Design review of an antibody Fv against human Ubiquitin-like protein 5

Target sequence: MIEVVCNDRLGKKVRVKCNTDDTIGDLKKLIAAQTGTRWNKIVLKKWYTIFKDHVSLGDYEIHDGMNLELYYQ

Starting heavy (HC) and light (LC) chains, each numbered sequentially: VH: QVQLVQSGAEVKKPGASVKVSCKASGYTFTDSNINWMRQAPGQGLEWMGWIMVYFGIPTYADKFQGRVTFTLDTSISTAYMELSRLRSDDTAVYYCARDLDINSDEIDYKWGQGTLVTVSS VL: DVVMTQSPLSLPVTLGQPASISCRSSQSVVAELGNIWLHWYLQKPGQSPQLLIYLASKRYWGVPDRFSGSGSGTDFTLKISRVEAEDVGVYYCMQDYHAPDTFGQGTKLEIK

In silico complex, binder last:
Amino acid sequence: MIEVVCNDRLGKKVRVKCNTDDTIGDLKKLIAAQTGTRWNKIVLKKWYTIFKDHVSLGDYEIHDGMNLELYYQ
Amino acid sequence: QVQLVQSGAEVKKPGASVKVSCKASGYTFTDSNINWMRQAPGQGLEWMGWIMVYFGIPTYADKFQGRVTFTLDTSISTAYMELSRLRSDDTAVYYCARDLDINSDEIDYKWGQGTLVTVSS
Amino acid sequence: DVVMTQSPLSLPVTLGQPASISCRSSQSVVAELGNIWLHWYLQKPGQSPQLLIYLASKRYWGVPDRFSGSGSGTDFTLKISRVEAEDVGVYYCMQDYHAPDTFGQGTKLEIK
């Protein structure tokens, strides 16, 4: 169980408890549940990497306390 | 091929409830959300709300809050809409539709065929 | 709620002539990354609504190229370059950017 911090363009933070075995798509669904949005309208990135839905958090080496950038597409 | 197949037409008396089913096939049911709409005879389309299938979390339009319930049976890829305390102005064709997924290589979008619910005394 | 206002509500057209339908939203439906969450549906007589145009301007699979969509922000247009008999029905614009999802009132296209 890790916590990731997703930061939107307005500086609002969405803190999500998840597992490294979860996919990016699973993480988007957790964010959508907390924010009342549709998960497929969420884009997550870090630096120049746009995270792909089917890849696990662990495969991207996403760790506890990591900050991700949140955009709505 | 995406399909949404709805249950058959219903005739109800005022004060009763109706439960419409929407069986999905041709995609991973939990990856897409289900919207519910209705259309009274000779009238336009009205959004009733949606359900986030992955977690089973419904959102209801204010007009229907307190009278409508969205549920799921994921074991048979089926969504349900139940409307209670029916009145004659609830007579309409009820539709389910999946969300448009712009991230898919194949944008496969579908409405169910509609379910006529007639409320008459 | 975002109010979607279509004009005209009734559109009699001579076969083979162009048609144009306006849709105006009470708020912008353009997302942060630029997608325009405005869609057009056609409901042919006796059928469920069918997607024609998504994201303001993209034709859905199988939709003839005589249909086109344009606009951004709050002002959108659906055009049919040459109306055919199979184009008869009610056209709806819809937005799904702001909750709740909302439809325009519909534009009934008929051959005069």
């Amino acid at each position: 169980m890790i916590e990731v911090v997703c930061n939107d363009r307005l500086g609002k933070k969405v803190r999500v408890k998840c597992n490294t075995d979860d996919t990016i798509g699973d993480l988007k669904k957790l964010i959508a549940a907390q924010t009342g949005t549709r998960w497929n309208k969420i884009v997550l990135k870090k630096w120049y990497t746009i995270f792909k839905d089917h890849v696990s958090l662990g495969d991207y080496e996403i760790h506890d306390g990591m900050n991700l950038e949140l955009y709505y597409q | 091929q995406v399909q949404l197949v709805q249950s058959g037409a219903e005739v109800k008396k005022p004060g009763a409830s109706v439960k419409v089913s929407c069986k999905a096939s041709g995609y991973t049911f939990t990856d897409s959300n289900i919207n519910w709409m209705r259309q009274a005879p000779g009238q336009g389309l009205e959004w009733m709300g949606w359900i986030m299938v992955y977690f089973g979390i419904p959102t209801y339009a204010d007009k229907f809050q307190g009278r409508v319930t969205f549920t799921l049976d994921t074991s048979i890829s089926t969504a349900y809409m139940e409307l209670s305390r029916l009145r004659s102005d609830d007579t309409a064709v009820y539709y389910c539709a999946r969300d448009l997924d712009i991230n898919s290589d194949e944008i496969d979008y579908k409405w169910g065929q509609g379910t006529l619910v007639t409320v008459s005394s | 709620d975002v109010v979607m206002t279509q004009s005209p509500l009734s559109l009699p057209v001579t076969l083979g002539q162009p048609a144009s339908i306006s849709c105006r939203s009470s708020q912008s439906v353009v997302a942060e990354l630029g997608n325009i969450w405005l869609h057009w549906y056609l409901q042919k007589p006796g059928q469920s609504p069918q997607l024609l145009i998504y994201l303001a301007s993209k034709r859905y699979w199988g939709v003839p190229d005589r249909f086109s969509g344009s606009g951004s922000g709050t002002d959108f247009t659906l055009k049919i370059s040459r109306v055919e008999a199979e184009d008869v029905g009610v056209y709806y614009c819809m937005q799904d950017y702001h909750a709740p999802d909302t439809f325009g009132q519909g534009t009934k296209l008929e051959i005069k």

All structures and binding outcomes here were computed predictions, not measurements.

1. The first variant put glutamine in place of LC Asn35 and leucine in place of LC Trp37. Both originals touched target Gln73; the tryptophan also hydrogen-bonded to its backbone and lay against target Lys41. The predicted interaction was essentially unaffected, leaving the starting design as the incumbent. Both replacements still touched Gln73, and new HC contacts may have offset the tryptophan's lost ones.

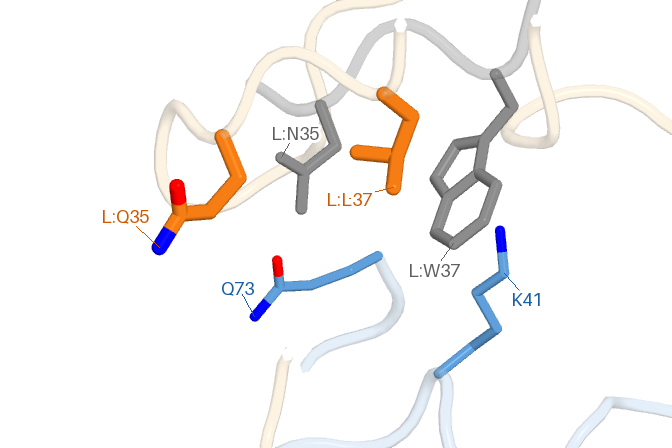
Leucine in place of LC Trp37 and glutamine in place of LC Asn35 (old gray, new orange), beside target Lys41 and Gln73 (blue). Only one of the repeated predictions is pictured each time, with dashes for its possible hydrogen bonds; the text goes by what most predictions agree on, which may be fewer bonds.

2. Glutamate went in place of HC Asp99, which formed a salt bridge with target Arg38. Modelled affinity was about level with the incumbent, which stayed. The longer acid kept that bridge, perhaps explaining the tolerance, although HC Asp31 lost its own to target Lys29.

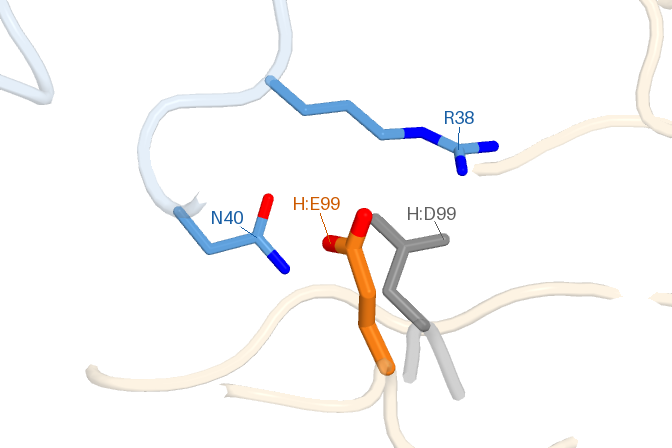
Glutamate in place of HC Asp99, with target Arg38 and Asn40.

3. Leucine replaced HC Phe55, which covered target Lys29, Leu30 and Ala33; glutamate replaced HC Asp99, the partner of target Arg38; and glutamine replaced LC His98, which had no stable contact. These swaps made for a roughly unchanged binder in the prediction and were dropped. Leucine reached only Leu30, suggesting that the ring's wider coverage of that helix was dispensable here.

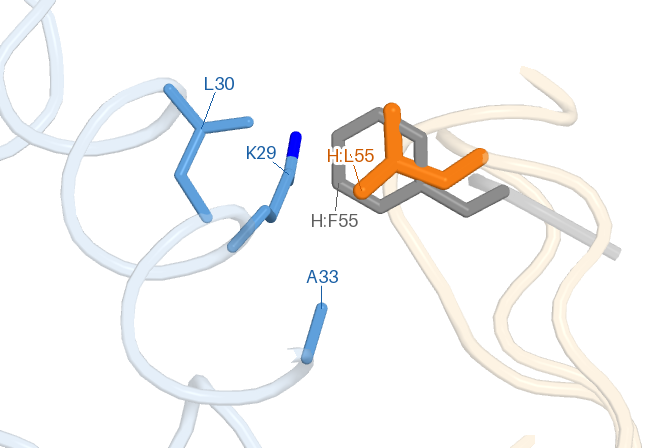
Leucine in place of HC Phe55, with target Lys29, Leu30 and Ala33.

4. Tryptophan replaced HC Asn35, which hydrogen-bonded to target Arg38; threonine replaced HC Asp101, which grazed target Asn40; and glutamine replaced LC Leu33, which nestled among target Val43, Tyr71, Tyr72 and Gln73. Predicted recognition deteriorated sharply, and no reliable complex emerged. Crowding near Arg38 or polarity in a hydrophobic patch could have been responsible, but neither was isolated.

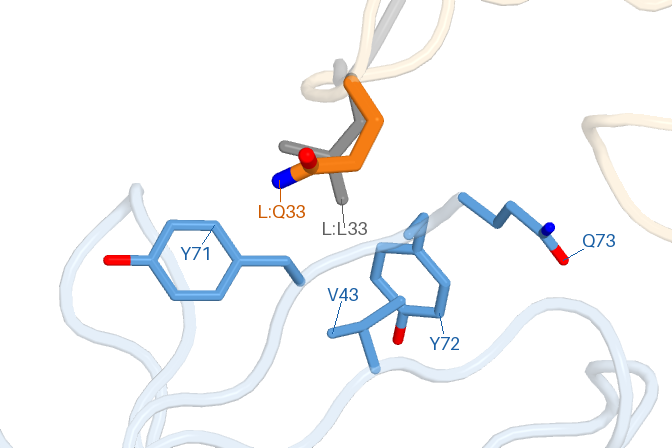
Glutamine in place of LC Leu33, with target Val43, Tyr71, Tyr72 and Gln73.

5. Asparagine went in place of HC Met52, which rested on target Lys29 and Ala33, and phenylalanine in place of LC Tyr97, which brushed target Lys41. The computed outcome was strongly negative for binding. The Fv could not be placed confidently; a short amide plausibly could not supply methionine's nonpolar packing against the helix.

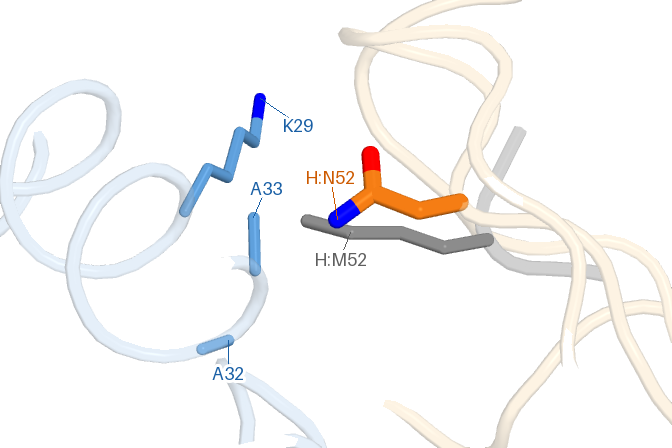
Asparagine in place of HC Met52, with target Lys29, Ala32 and Ala33.

6. Asparagine replaced HC Ile102, which skimmed target Gln73, and histidine replaced LC Ala31, which sat against that same residue. The predicted interaction probably suffered. Both newcomers hydrogen-bonded to the target's C-terminus, but HC Asn103 lost its bonds to target Asn40 and Gln73, so new polar contacts may merely have displaced existing ones.

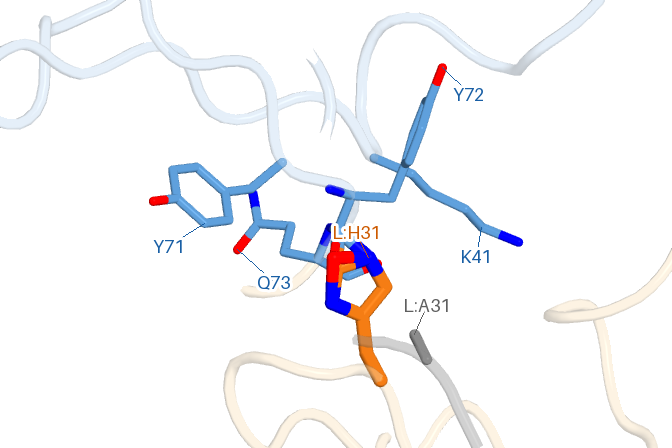
Histidine in place of LC Ala31, with target Lys41, Tyr71, Tyr72 and Gln73.

7. This variant put glutamate in place of HC Asp105, phenylalanine in place of LC Tyr97 and glutamine in place of LC His98. Only the tyrosine had even a marginal contact, with target Lys41. The binder showed a gain in predicted affinity and became the incumbent. No new contact explained the gain. The phenylalanine's presence here pointed to the HC Met52 swap as the likelier problem in variant 5.

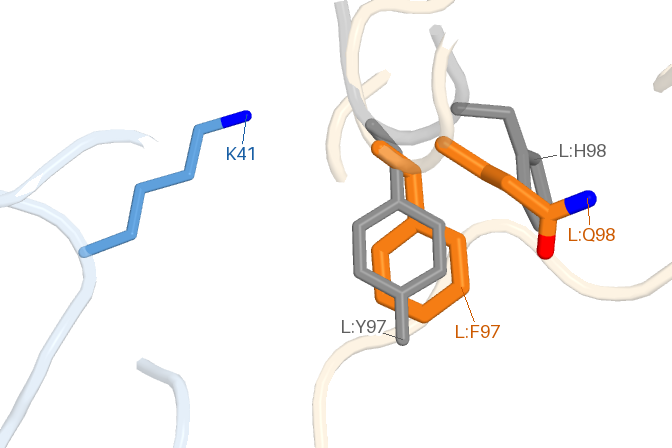
Phenylalanine in place of LC Tyr97 and glutamine in place of LC His98, with target Lys41.

8. Phenylalanine went in place of HC Asp31, the salt-bridge partner of target Lys29. This made for a far worse predicted binder, with no dependable bound structure. Since variant 2 had lost that bridge harmlessly, the ring's bulk or hydrophobicity probably mattered beyond the missing charge.

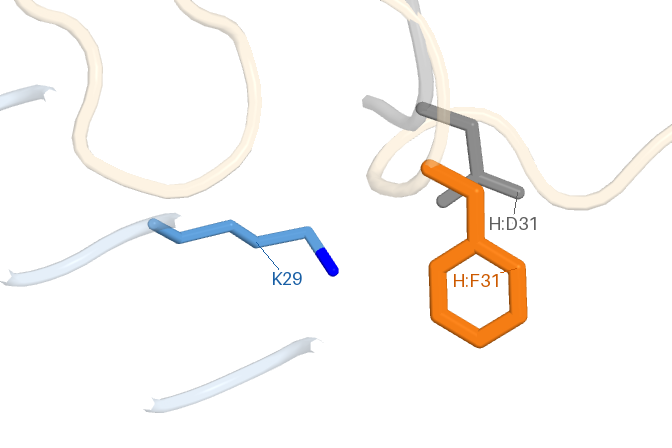
Phenylalanine in place of HC Asp31, with target Lys29.

9. Serine replaced HC Ile102, now against target Gln73, and histidine replaced LC Trp37, which contacted target Lys41 and Gln73. Modelled recognition continued much as before, and the incumbent stood. Serine made no lasting contact, but histidine kept tryptophan's packing and hydrogen bond, suggesting that a smaller aromatic donor could serve.

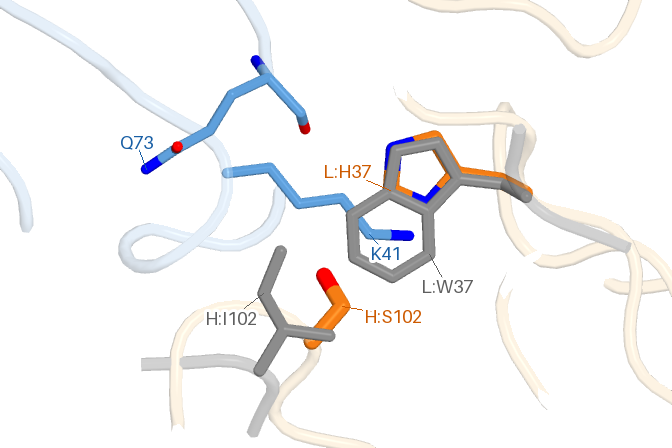
Histidine in place of LC Trp37 and serine in place of HC Ile102, with target Lys41 and Gln73.

10. Aspartate went in place of LC Glu32, which paired with target Arg9, touched target Tyr71 and bonded to the backbone of target Tyr72. The computed outcome was positive for binding, and the swap was carried forward. Aspartate kept those contacts, adding a backbone hydrogen bond with Arg9 and packing against Tyr72. The shorter acid apparently fitted this strand more snugly.

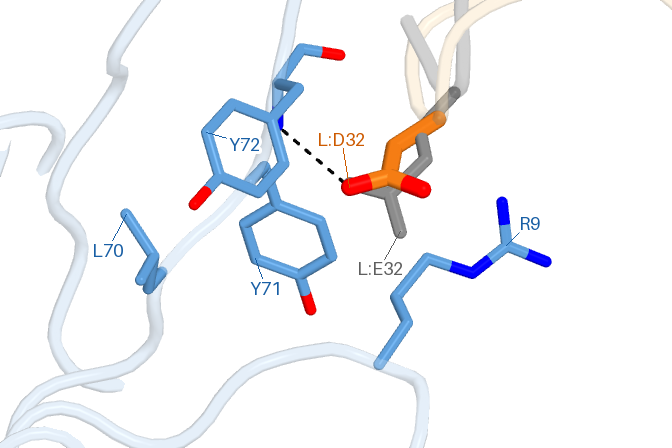
Aspartate in place of LC Glu32, with target Arg9, Leu70, Tyr71 and Tyr72.

11. Glutamate was again tried in place of HC Asp99, still paired with target Arg38. The predicted interaction suffered. Glutamate kept the salt bridge and bonded to target Asn40, but stopped packing against Arg38, which also lost a hydrogen bond with LC Asp96. The extra length, tolerated earlier, seemed to suit this incumbent less well.

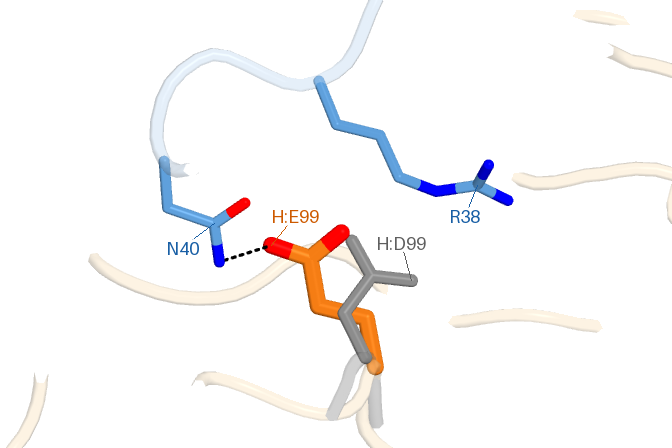
Glutamate in place of HC Asp99, with target Arg38 and Asn40.

12. Glutamates replaced HC Asp99, beside target Arg38, and LC Asp32, beside target Arg9, Tyr71 and Tyr72, while isoleucine replaced HC Ser104, which had no regular partner. The binder showed a loss in predicted affinity relative to the incumbent. LC Glu32 lacked the salt bridge and tyrosine packing. Both glutamates had been less favorable separately, so either could have contributed.

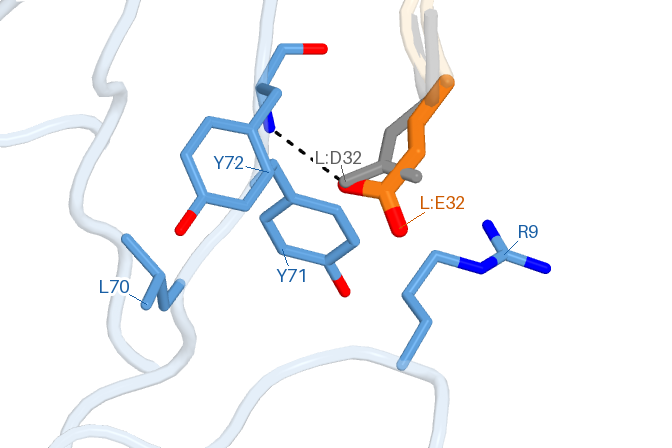
Glutamate in place of LC Asp32, with target Arg9, Leu70, Tyr71 and Tyr72.

13. Glutamine went in place of HC Met52, which lay against target Lys29 and Ala33. The swap made for a worse predicted binder. Glutamine traded that packing for a hydrogen bond to the Lys29 backbone, and HC Phe55 lost contact with Ala33. As in variant 5, this helix face appeared to prefer a nonpolar partner.

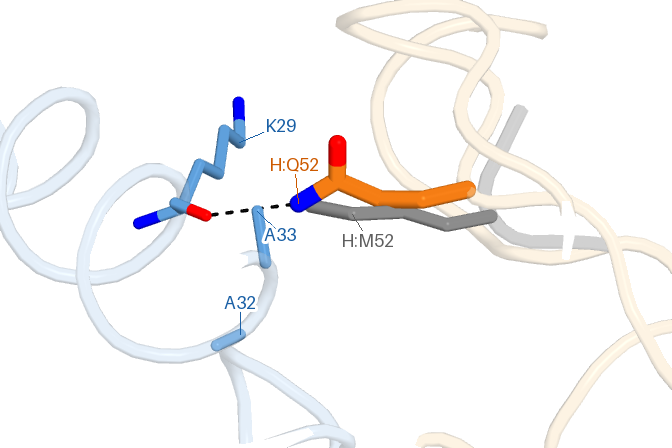
Glutamine in place of HC Met52, with target Lys29, Ala32 and Ala33.

14. Methionine replaced HC Ile34 and leucine replaced HC Ser104; neither original consistently touched the target. Predicted recognition improved slightly, and this variant became the incumbent. Neither new residue made a stable contact, but HC Asp101 settled against target Asn40, so the effect was possibly indirect, through loop shape.

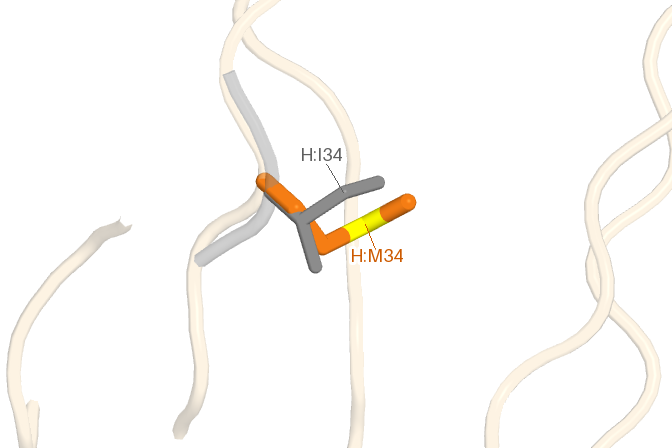
Methionine in place of HC Ile34, with no target residue near enough to draw.

15. Glutamates went in place of HC Trp50, which spanned target Gly36, Thr37 and Arg38, and LC Asp32, which contacted target Arg9, Tyr71 and Tyr72. The computed outcome was negative for binding. The new acids formed salt bridges with Arg38 and Arg9 respectively, but each gave up packing. Charge pairing apparently did not repay the lost fit, though the two effects were not separated.

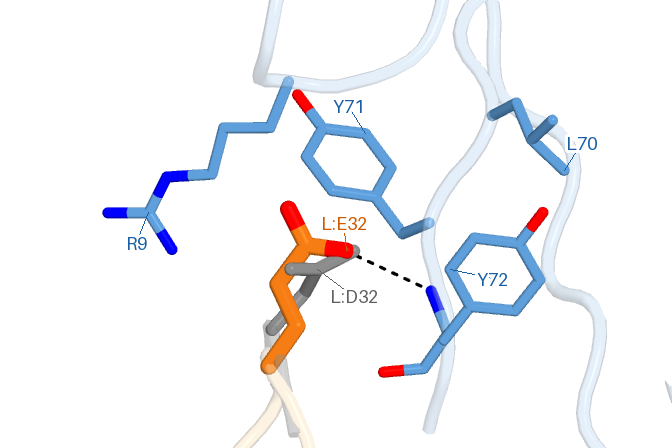
Glutamate in place of LC Asp32, with target Arg9, Leu70, Tyr71 and Tyr72.

16. Aspartate replaced HC Asn33, which grazed target Arg38, and alanine replaced HC Leu104, which had no persistent contact. The predicted interaction suffered. Aspartate only brushed target Arg38 and Trp39, while HC Asp31 lost its bonds to target Lys29 and Trp39. Repulsion between nearby acids or loss of the leucine might have been responsible.

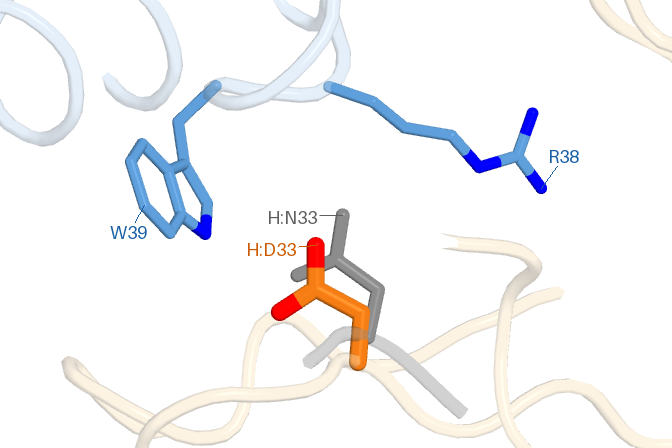
Aspartate in place of HC Asn33, with target Arg38 and Trp39.

The best design was variant 14, carrying HC Met34, Leu104 and Glu105 with LC Asp32, Phe97 and Gln98. It was predicted to bind far better than the start, with moderate confidence in the modelled interface.

Final sequences: VH: QVQLVQSGAEVKKPGASVKVSCKASGYTFTDSNMNWMRQAPGQGLEWMGWIMVYFGIPTYADKFQGRVTFTLDTSISTAYMELSRLRSDDTAVYYCARDLDINLEEIDYKWGQGTLVTVSS VL: DVVMTQSPLSLPVTLGQPASISCRSSQSVVADLGNIWLHWYLQKPGQSPQLLIYLASKRYWGVPDRFSGSGSGTDFTLKISRVEAEDVGVYYCMQDFQAPDTFGQGTKLEIK

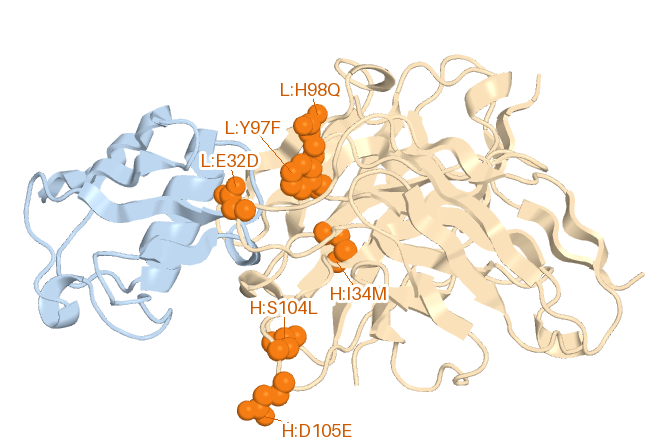
The final complex, with the target pale blue, the binder pale orange and changed side chains as orange spheres.

The predictions favored short acids facing the target's basic residues: HC Asp31 at Lys29, HC Asp99 and LC Asp101 at Arg38, LC Asp96 at Lys41, and LC Asp32 at Arg9. They also favored nonpolar packing, with HC Met52 on the target's Lys29–Ala33 helix, HC Trp50 on its Gly36–Arg38 loop and LC Leu33 by its Val43 and Tyr71. Of these, LC Asp96 and LC Asp101 were never varied, and HC Trp50 and LC Leu33 changed only alongside other swaps. Smaller side chains were tolerated at HC Phe55 and LC Trp37, and some gains came from residues with little or no target contact. The predictions argued against amides at HC 52, a bulky ring at HC 31, longer acids at HC 99 or LC 32, and trading established packing for extra polar bonds.